# Minibinder recognition of a TfoX N-terminal domain

## The target and its site

The target is a TfoX N-terminal domain-containing protein from the Bacteroidota/Chlorobiota group. TfoX proteins are best known as regulators of natural competence in bacteria.

Target sequence: MKKKIPFQFILDYLHPLDITIKPMFGCHAIYAGGKILLIARKKEDHKDANGVWIATGKEHHESLRKELPGMHSVYVLSNGKSETGWQMIHEDADDFEEAVTRVCELILKGDDRIGKIPKSRKKKKV

The site combines a greasy center with a polar, mostly basic rim. Met24, Phe25, Cys27, Ile39, Trp53, Ala55 and Trp86 supply much of the nonpolar surface, extended by Val76 and Leu77 on a helix. Around them lie Lys22, Lys58, Lys116, Lys119 and Arg121, along with Tyr31, His46, Ser78 and Ser82.

The binder is a 65-residue, three-helix minibinder. Helices 1 and 3 make most of the contacts, while helix 2 only skirts the target near Lys119 and Ser120.

Starting binder sequence: SMKEEIMEFFNDLADVALEDHPKIAEKARKEFRKKLKKMSKKEEKEAFADIVQILGKAVEEAKKQ

This is the structural model for those sequences.
């Protein structure tokens, strides 16, 4: 059965990876290699959060925004005010598909700026 | 279970949103877990609002540090 998410073209790019998708609250969390990478969201509520969320760290925001000028924090997670590690491309951005395609290309290249290992799933042995 | 999946979702959001503030993140996890434990099945389906409220408060606390 074909996996279904908002912005389905993402899966066309990411298909070489062994991805897992976990839907929750209209968010579709996309994992590979034990990392959370992206959330695809399209819902009628909190429309400012609709689009593709990118798991990254604050130390990477400047360099990523050079490649993705419309990337901004997911403000629903910060009461609309503060920078967080969660960044996004809004579904209504003029360059939405081009920007999300670029994100997918970075992921396929193994770019370390995108993706975090969830701490609740970490093991001490490595 | 549905509550376990909701808690995992919260943790994944918090791990990225509060990466540099582990004490604040743990406080937020405990607060949400207490609320989630008491939720009905109907409240579980609507828990996104509670998630963003608790994470938003935690991110604002982290901003002050």
């Amino acid at each position: 059965m074909k996996k279904k998410i908002p912005f389905q073209f993402i899966l066309d790019y990411l298909h070489p990876l062994d991805i897992t998708i976990k839907p929750m609250f209209g968010c579709h969390a996309i994992y590979a290699g034990g990392k959370i990478l992206l959330i695809a969201r399209k819902k009628e509520d909190h429309k400012d959060a609709n689009g593709v969320w990118i798991a990254t760290g604050k130390e990477h925001h400047e360099s990523l925004r050079k490649e993705l000028p419309g990337m901004h924090s997911v403000y629903v997670l910060s009461n609309g005010k503060s920078e967080t590690g969660w960044q996004m491309i809004h579904e209504d951005a003029d360059d939405f598909e081009e920007a999300v395609t670029r994100v997918c290309e970075l992921i396929l290249k193994g770019d370390d700026r995108i993706g975090k290992i969830p701490k609740s799933r970490k093991k001490k042995k490595v | 279970s549905m509550k376990e999946e909701i808690m995992e979702f919260f943790n994944d959001l918090a791990d990225v949103a509060l990466e540099d503030h582990p004490k604040i993140a743990e406080k937020a996890r405990k607060e949400f877990r207490k609320k989630l434990k008491k939720m009905s099945k109907k409240e579980e389906k609507e828990a996104f609002a509670d998630i963003v409220q608790i994470l938003g408060k935690a991110v604002e606390e982290a901003k002050k540090q």

In this starting design, binder Phe9, Ala47, Phe48 and Ile51 surround target Phe25, and binder Asp12 pairs with target Arg121. Both the complexes and the verdicts on binding are computed from models; nothing here has been measured. Each design is compared with the reference, the best design so far.

## The polar end of helix 3 and the middle of helix 1

The first design carries E60K, near the end of helix 3. It is predicted to bind about as well as the reference, which stays unchanged. Glu60 hydrogen-bonds to target Ser82; Lys60 loses that bond and only brushes Asn79. Elsewhere, binder Glu8 gains contact with target Arg121. The lost hydrogen bond seems to matter little by itself.

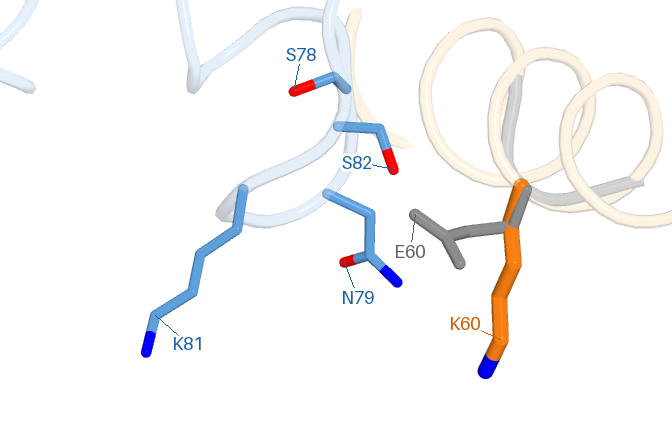
Close-up of E60K with target residues Ser78, Asn79, Lys81 and Ser82; the old side chain is gray, the new one orange and the target's residues blue. Dashes in these pictures mark polar contacts in a single prediction; the text follows the consensus of the predictions, so the two can differ.

The next design combines D12Y/A47L/I51L, one mutation on helix 1 and two on helix 3. It is predicted to bind far worse, and the reference stands. Asp12 hydrogen-bonds to target Tyr31 and forms a salt bridge with Arg121. Tyr12 still contacts Tyr31, Ile36 and Pro118 but makes neither polar interaction, probably because it lacks the negative charge. Leu47 and Leu51 both keep contact with Phe25. The three effects cannot be separated.

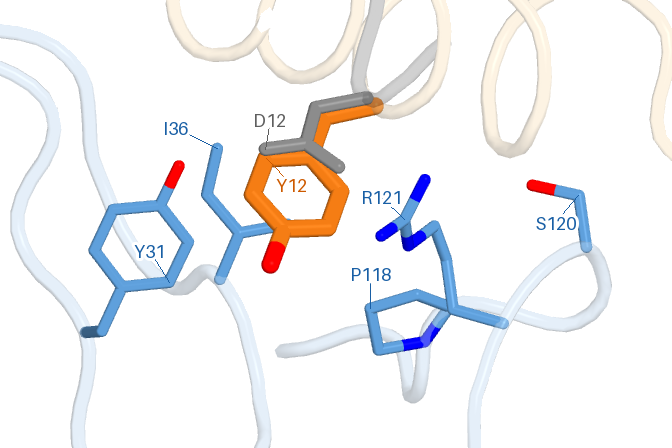
Close-up of D12Y with target residues Tyr31, Ile36, Pro118, Ser120 and Arg121.

A49D/E60Q changes two helix 3 positions. This design ranks better in the predictions, and both mutations enter the reference. Ala49 makes no steady contact, whereas Asp49 hydrogen-bonds to target His46, despite lying near the like-charged Asp45. Gln60 keeps the hydrogen bond to Ser82 and adds one to the backbone of Ser78. The added polar contacts plausibly contribute, though neither mutation is tested alone here.

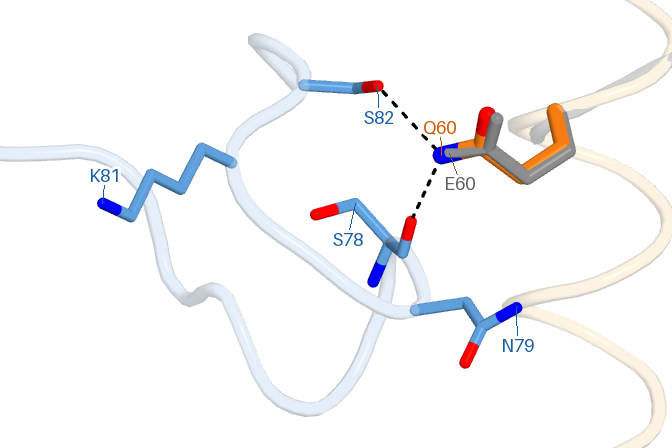
Close-up of E60Q with target residues Ser78, Asn79, Lys81 and Ser82.

## The nonpolar surfaces of helices 1 and 3

E4K/R29K/V52L touches all three helices. The design is predicted to improve binding, and all three mutations are carried forward. Val52 contacts target Val76; the larger Leu52 also reaches His46 and Leu77, and neighboring binder Leu55 gains contact with Leu77. Position 4 has no steady contact before or after, and Lys29 gives up Arg29's contact with Ser120. The extra nonpolar contact around Leu52 is a likely contributor, but the mutations are not separated.

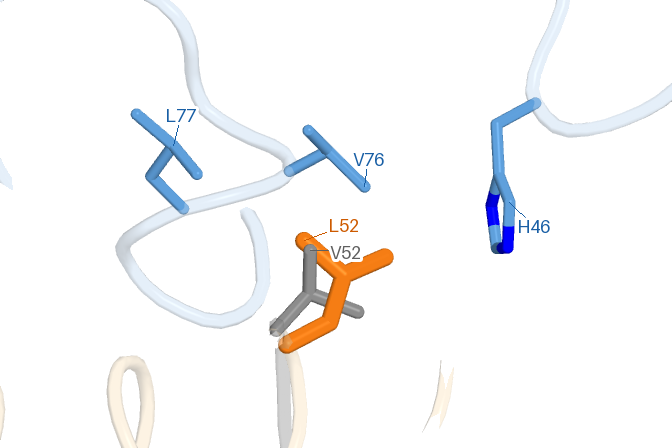
Close-up of V52L with target residues His46, Val76 and Leu77.

E8R/I51V pairs a charge reversal on helix 1 with a trimmed side chain on helix 3. Predicted binding is about the same, so the reference is kept. Glu8 lies only at the fringe of Lys22. Arg8 contacts Arg121 but sits near two like charges, Lys22 and Arg121. Val51 makes weaker contact with Phe25 than Ile51 does. The contacts offer no clear reason why these changes leave the ranking level.

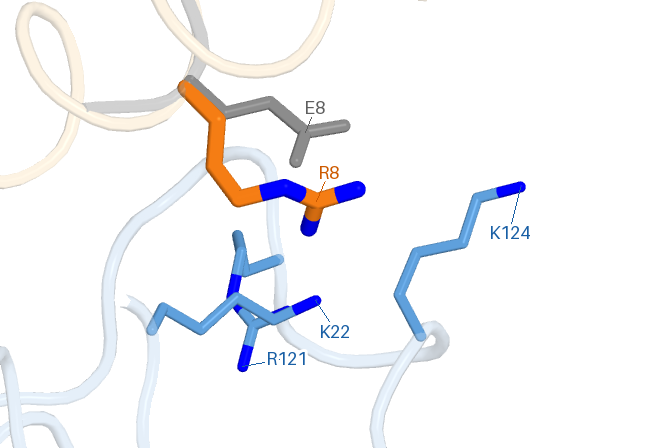
Close-up of E8R with target residues Lys22, Arg121 and Lys124.

F9Y/F48L alters two aromatic residues, one on each main helix. The design is predicted to bind far worse and is set aside. Tyr9 retains Met24 and Phe25 but loses Cys27, while Leu48 retains Phe25 but loses His46. Asp49's hydrogen bond to His46 also disappears. Tyrosine's polar hydroxyl may suit this greasy spot poorly, and leucine lacks an aromatic ring, but the pair shares the result.

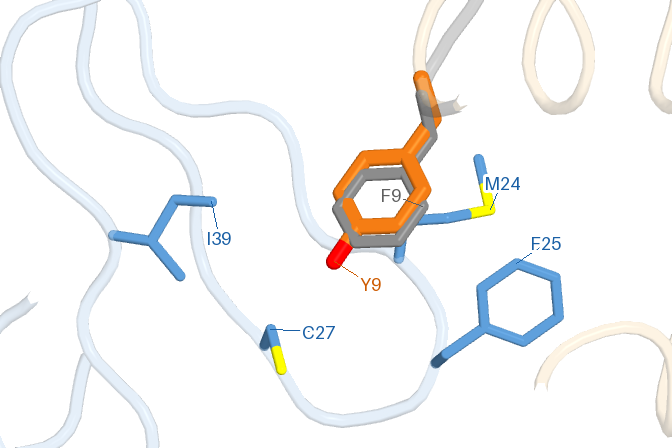
Close-up of F9Y with target residues Met24, Phe25, Cys27 and Ile39.

P22L/A47M/D49W places larger nonpolar side chains on helices 2 and 3. It ranks worse in the predictions, leaving the reference as it was. Leu22 gains contact with target Lys119, and Met47 stays on Phe25. Trp49 contacts His46 but cannot replace Asp49's charge, and the hydrogen bond there is lost. Gln60 also loses its bond to Ser82. Weaker polar pairing may explain the decline, without showing which mutation is responsible.

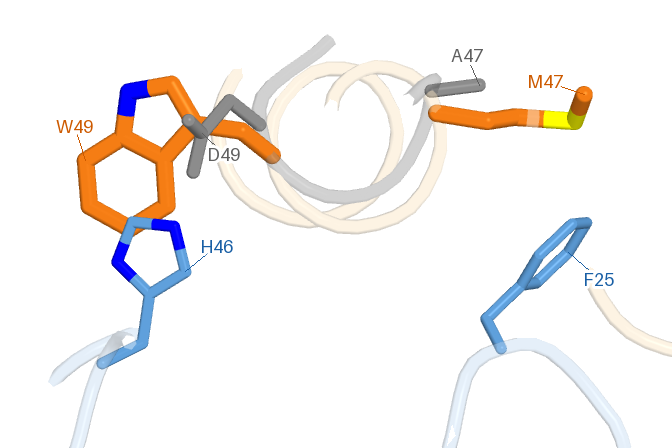
Close-up of D49W and A47M with target residues Phe25 and His46.

## Around target Phe25 and His46

E26N/F48K changes the edge of helix 2 and an aromatic position on helix 3. The design is predicted to impair binding, and the reference remains. Phe48 contacts Phe25 and His46. Lys48 keeps Phe25 and forms a salt bridge with target Asp45, but it also sits near Lys43, and His46 is lost. Glu26 has only marginal contact with Lys119, and Asn26 has none. Charge at position 48 seems a poor substitute for an aromatic surface, though the mutations are paired.

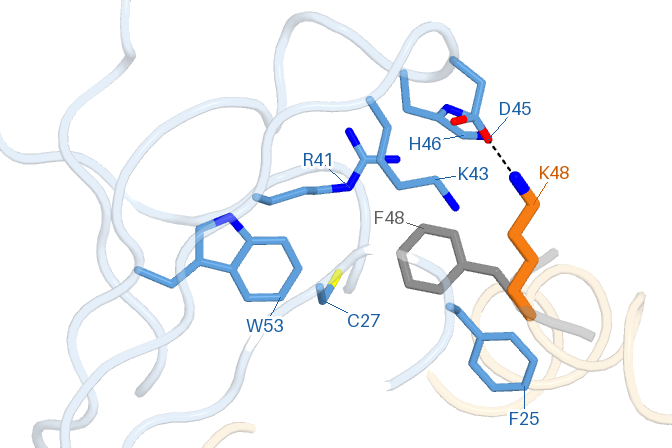
Close-up of F48K with target residues Phe25, Cys27, Arg41, Lys43, Asp45, His46 and Trp53.

E5W/A47H adds an aromatic side chain to each main helix. It is predicted to bind far worse, so neither mutation is kept. Glu5 hardly meets Met24, whereas Trp5 contacts both Lys22 and Met24. His47 still contacts Phe25, as Ala47 does, but Gln60 loses its hydrogen bond to Ser82. Several nonpolar contacts are gained elsewhere, so the contacts do not explain so large a drop.

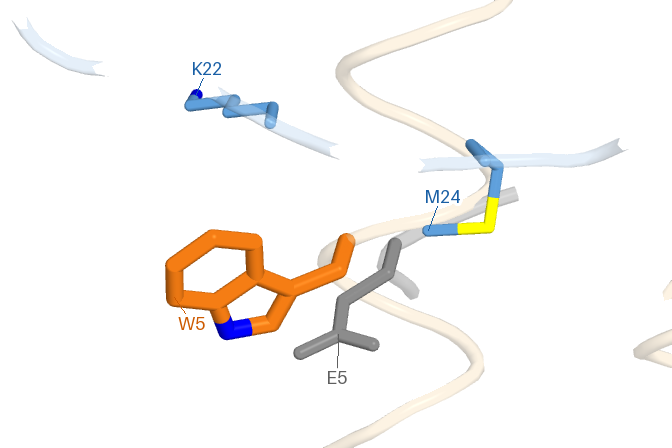
Close-up of E5W with target residues Lys22 and Met24.

F48P is a single mutation on helix 3. The design is expected to hurt binding, and Phe48 stays in the reference. Pro48 still contacts Phe25 but loses His46. Three further contacts go with it: Phe9 with Cys27, Asp49's hydrogen bond to His46, and Leu55 with Leu77. Proline fits poorly within a helix, which may account for the wider disturbance.

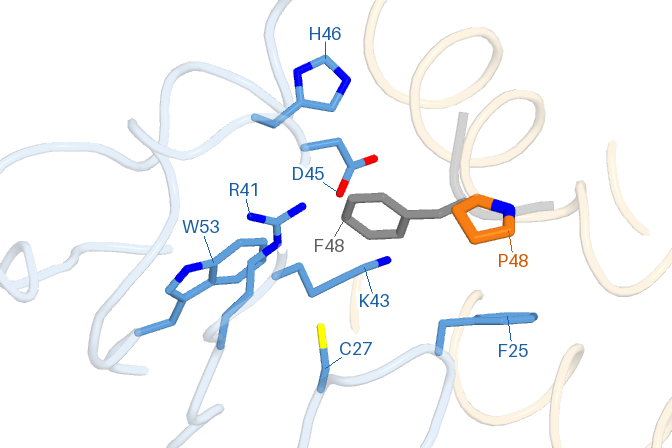
Close-up of F48P with target residues Phe25, Cys27, Arg41, Lys43, Asp45, His46 and Trp53.

## The rim: helix 3, the loop after helix 1, and helix 2

K57E reverses a charge on helix 3. Predicted binding is essentially unchanged, and the reference keeps Lys57. Neither side chain makes a steady target contact, which fits the level result. The only gain is elsewhere, between binder Glu19 and target Gly57.

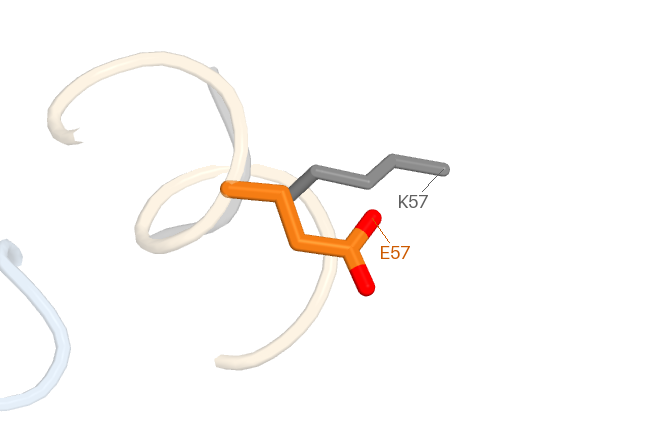
Close-up of K57E, with no target residue close enough to be drawn.

E19G removes a side chain from the loop after helix 1. The design is predicted to bind better, and Gly19 joins the reference. Glu19 forms a salt bridge with Lys116 but also lies near the like-charged Glu59; Gly19 scarcely meets Lys116. In exchange, Met2 contacts Met24, Asp20 contacts Lys58, and the backbones of Ala17 and Gly85 form a hydrogen bond. Relief from Glu59 and these new contacts may outweigh the lost salt bridge.

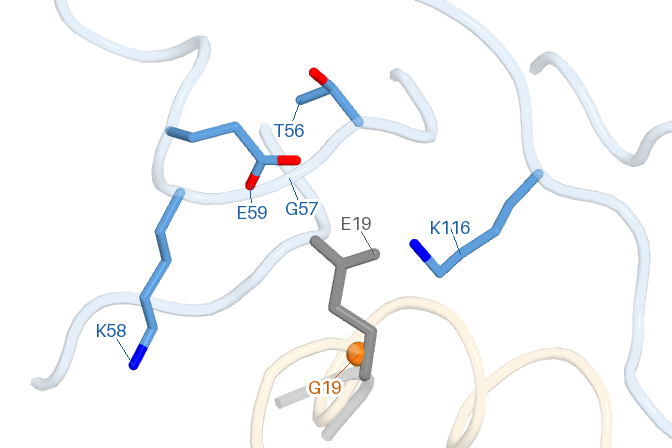
Close-up of E19G with target residues Thr56, Gly57, Lys58, Glu59 and Lys116.

K29Q replaces a charged residue on helix 2 with a neutral one. It is predicted to bind about as well as the reference, which retains Lys29. Lys29 only grazes Lys119, and Gln29 makes no steady contact. Glu8 gains a salt bridge with Lys22, and Leu13 gains contact with Trp53 and Leu77, yet the ranking does not move.

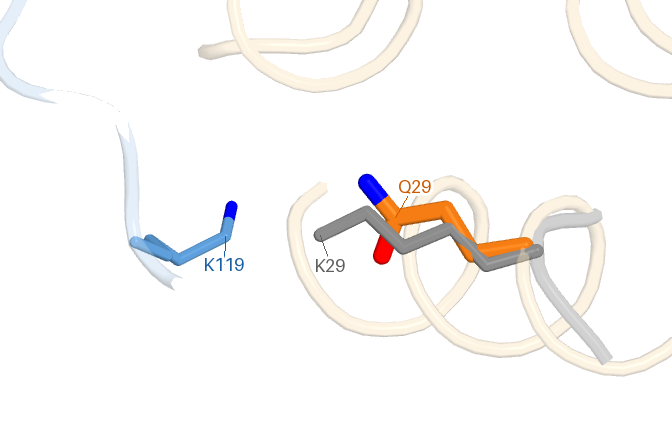
Close-up of K29Q with target residue Lys119.

## The target-facing side of helix 1

D12Y/V16L/A47L changes two helix 1 positions and one on helix 3. The design is predicted to bind far worse, and the reference is unchanged. Tyr12 contacts Tyr31, Ile36 and Lys116 but loses Asp12's hydrogen bond to Tyr31 and salt bridge with Arg121. Leu16 keeps Ala55, Trp86 and Lys116 but loses Gly85, and the nearby backbone hydrogen bond from Ala17 to Gly85 goes too. Leu47 remains on Phe25. Losing the acid is a plausible part of the cause, not an isolated one.

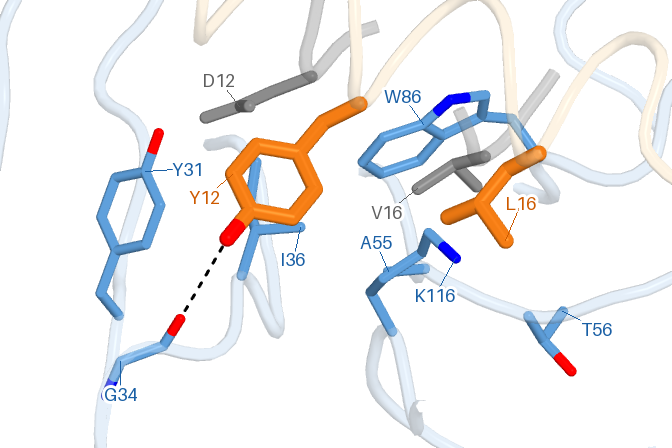
Close-up of D12Y and V16L with target residues Tyr31, Gly34, Ile36, Ala55, Thr56, Trp86 and Lys116.

F9I/E44F removes one aromatic residue and introduces another. It ranks far worse in the predictions, so Phe9 and Glu44 stay. Phe9 contacts Met24, Phe25 and Cys27; Ile9 contacts Lys22 and Met24 instead. Phe44, like Glu44, only skims Phe25. Isoleucine is smaller and lacks the aromatic ring, which may leave the greasy pocket less well covered, though E44F shares the outcome.

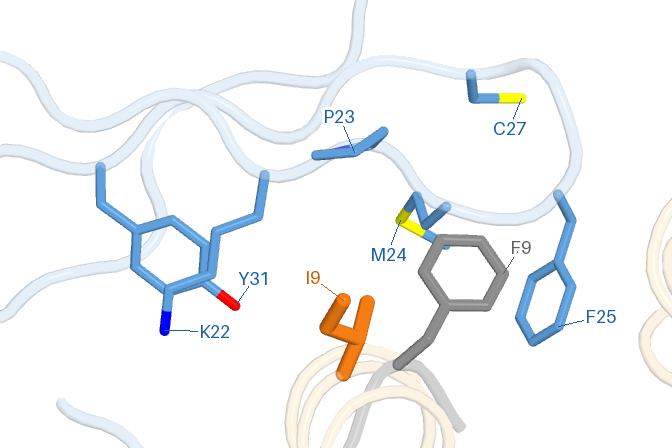
Close-up of F9I with target residues Lys22, Pro23, Met24, Phe25, Cys27 and Tyr31.

I6E/L13Y/L52H introduces polar character at three nonpolar positions. The design is predicted to bind worse, and none of the mutations is adopted. Glu6 still contacts Met24 and Phe25, but places a charge against a nonpolar surface. Tyr13 keeps its backbone hydrogen bond to Trp86 and adds contacts with Ile39, Trp53 and Leu77. His52 loses His46. The polar replacements may outweigh Tyr13's gains, but the design cannot assign blame.

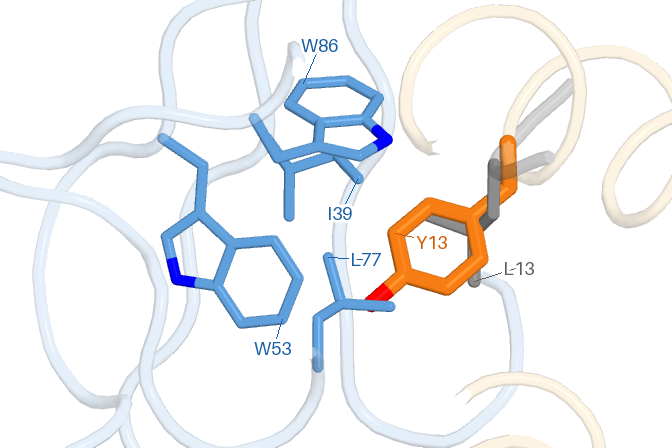
Close-up of L13Y with target residues Ile39, Trp53, Leu77 and Trp86.

## The best design

The best design is the reference carrying E4K/E19G/R29K/A49D/V52L/E60Q. It is predicted to bind far better than the starting design.

Best binder sequence: SMKKEIMEFFNDLADVALGDHPKIAEKAKKEFRKKLKKMSKKEEKEAFDDILQILGKAVQEAKKQ

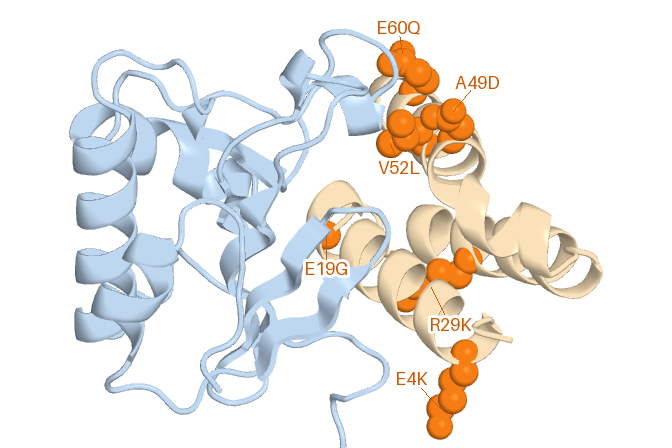
The whole complex, with the target pale blue, the binder pale orange, and side chains that differ from the start shown as orange spheres.

## What this target wants from a binder

The predictions favor a nonpolar center built from two helices. Phe48 has the clearest support: proline alone impairs predicted binding, and designs with leucine or lysine there also rank worse. Phe9 looks similarly important, since designs with tyrosine or isoleucine rank far worse, but always alongside another mutation. Ala47 is best left small on present evidence; leucine, methionine and histidine appear only in losing combinations. At position 52, leucine belongs to an improved design and histidine to a poorer one, which favors a nonpolar side chain without proving it.

Around this center, the predictions favor selective polar pairing. An acid at position 12 suits Tyr31 and Arg121, and both designs with tyrosine there rank far worse, though each also carries A47L. Asp49 and Gln60 arrive together in an improved design, facing His46 and the Ser78–Ser82 edge. Lysine at position 60 is tolerated in the starting background.

In the loop, glycine at position 19 is favored over glutamate by a single-mutation comparison, so a salt bridge is not worth keeping at any price. Positions 29 and 57 tolerate the changes tested alone and offer room for other needs. What to avoid is a broken helix at Phe48, probably also charge in the greasy center, and the assumption that more contacts mean better binding.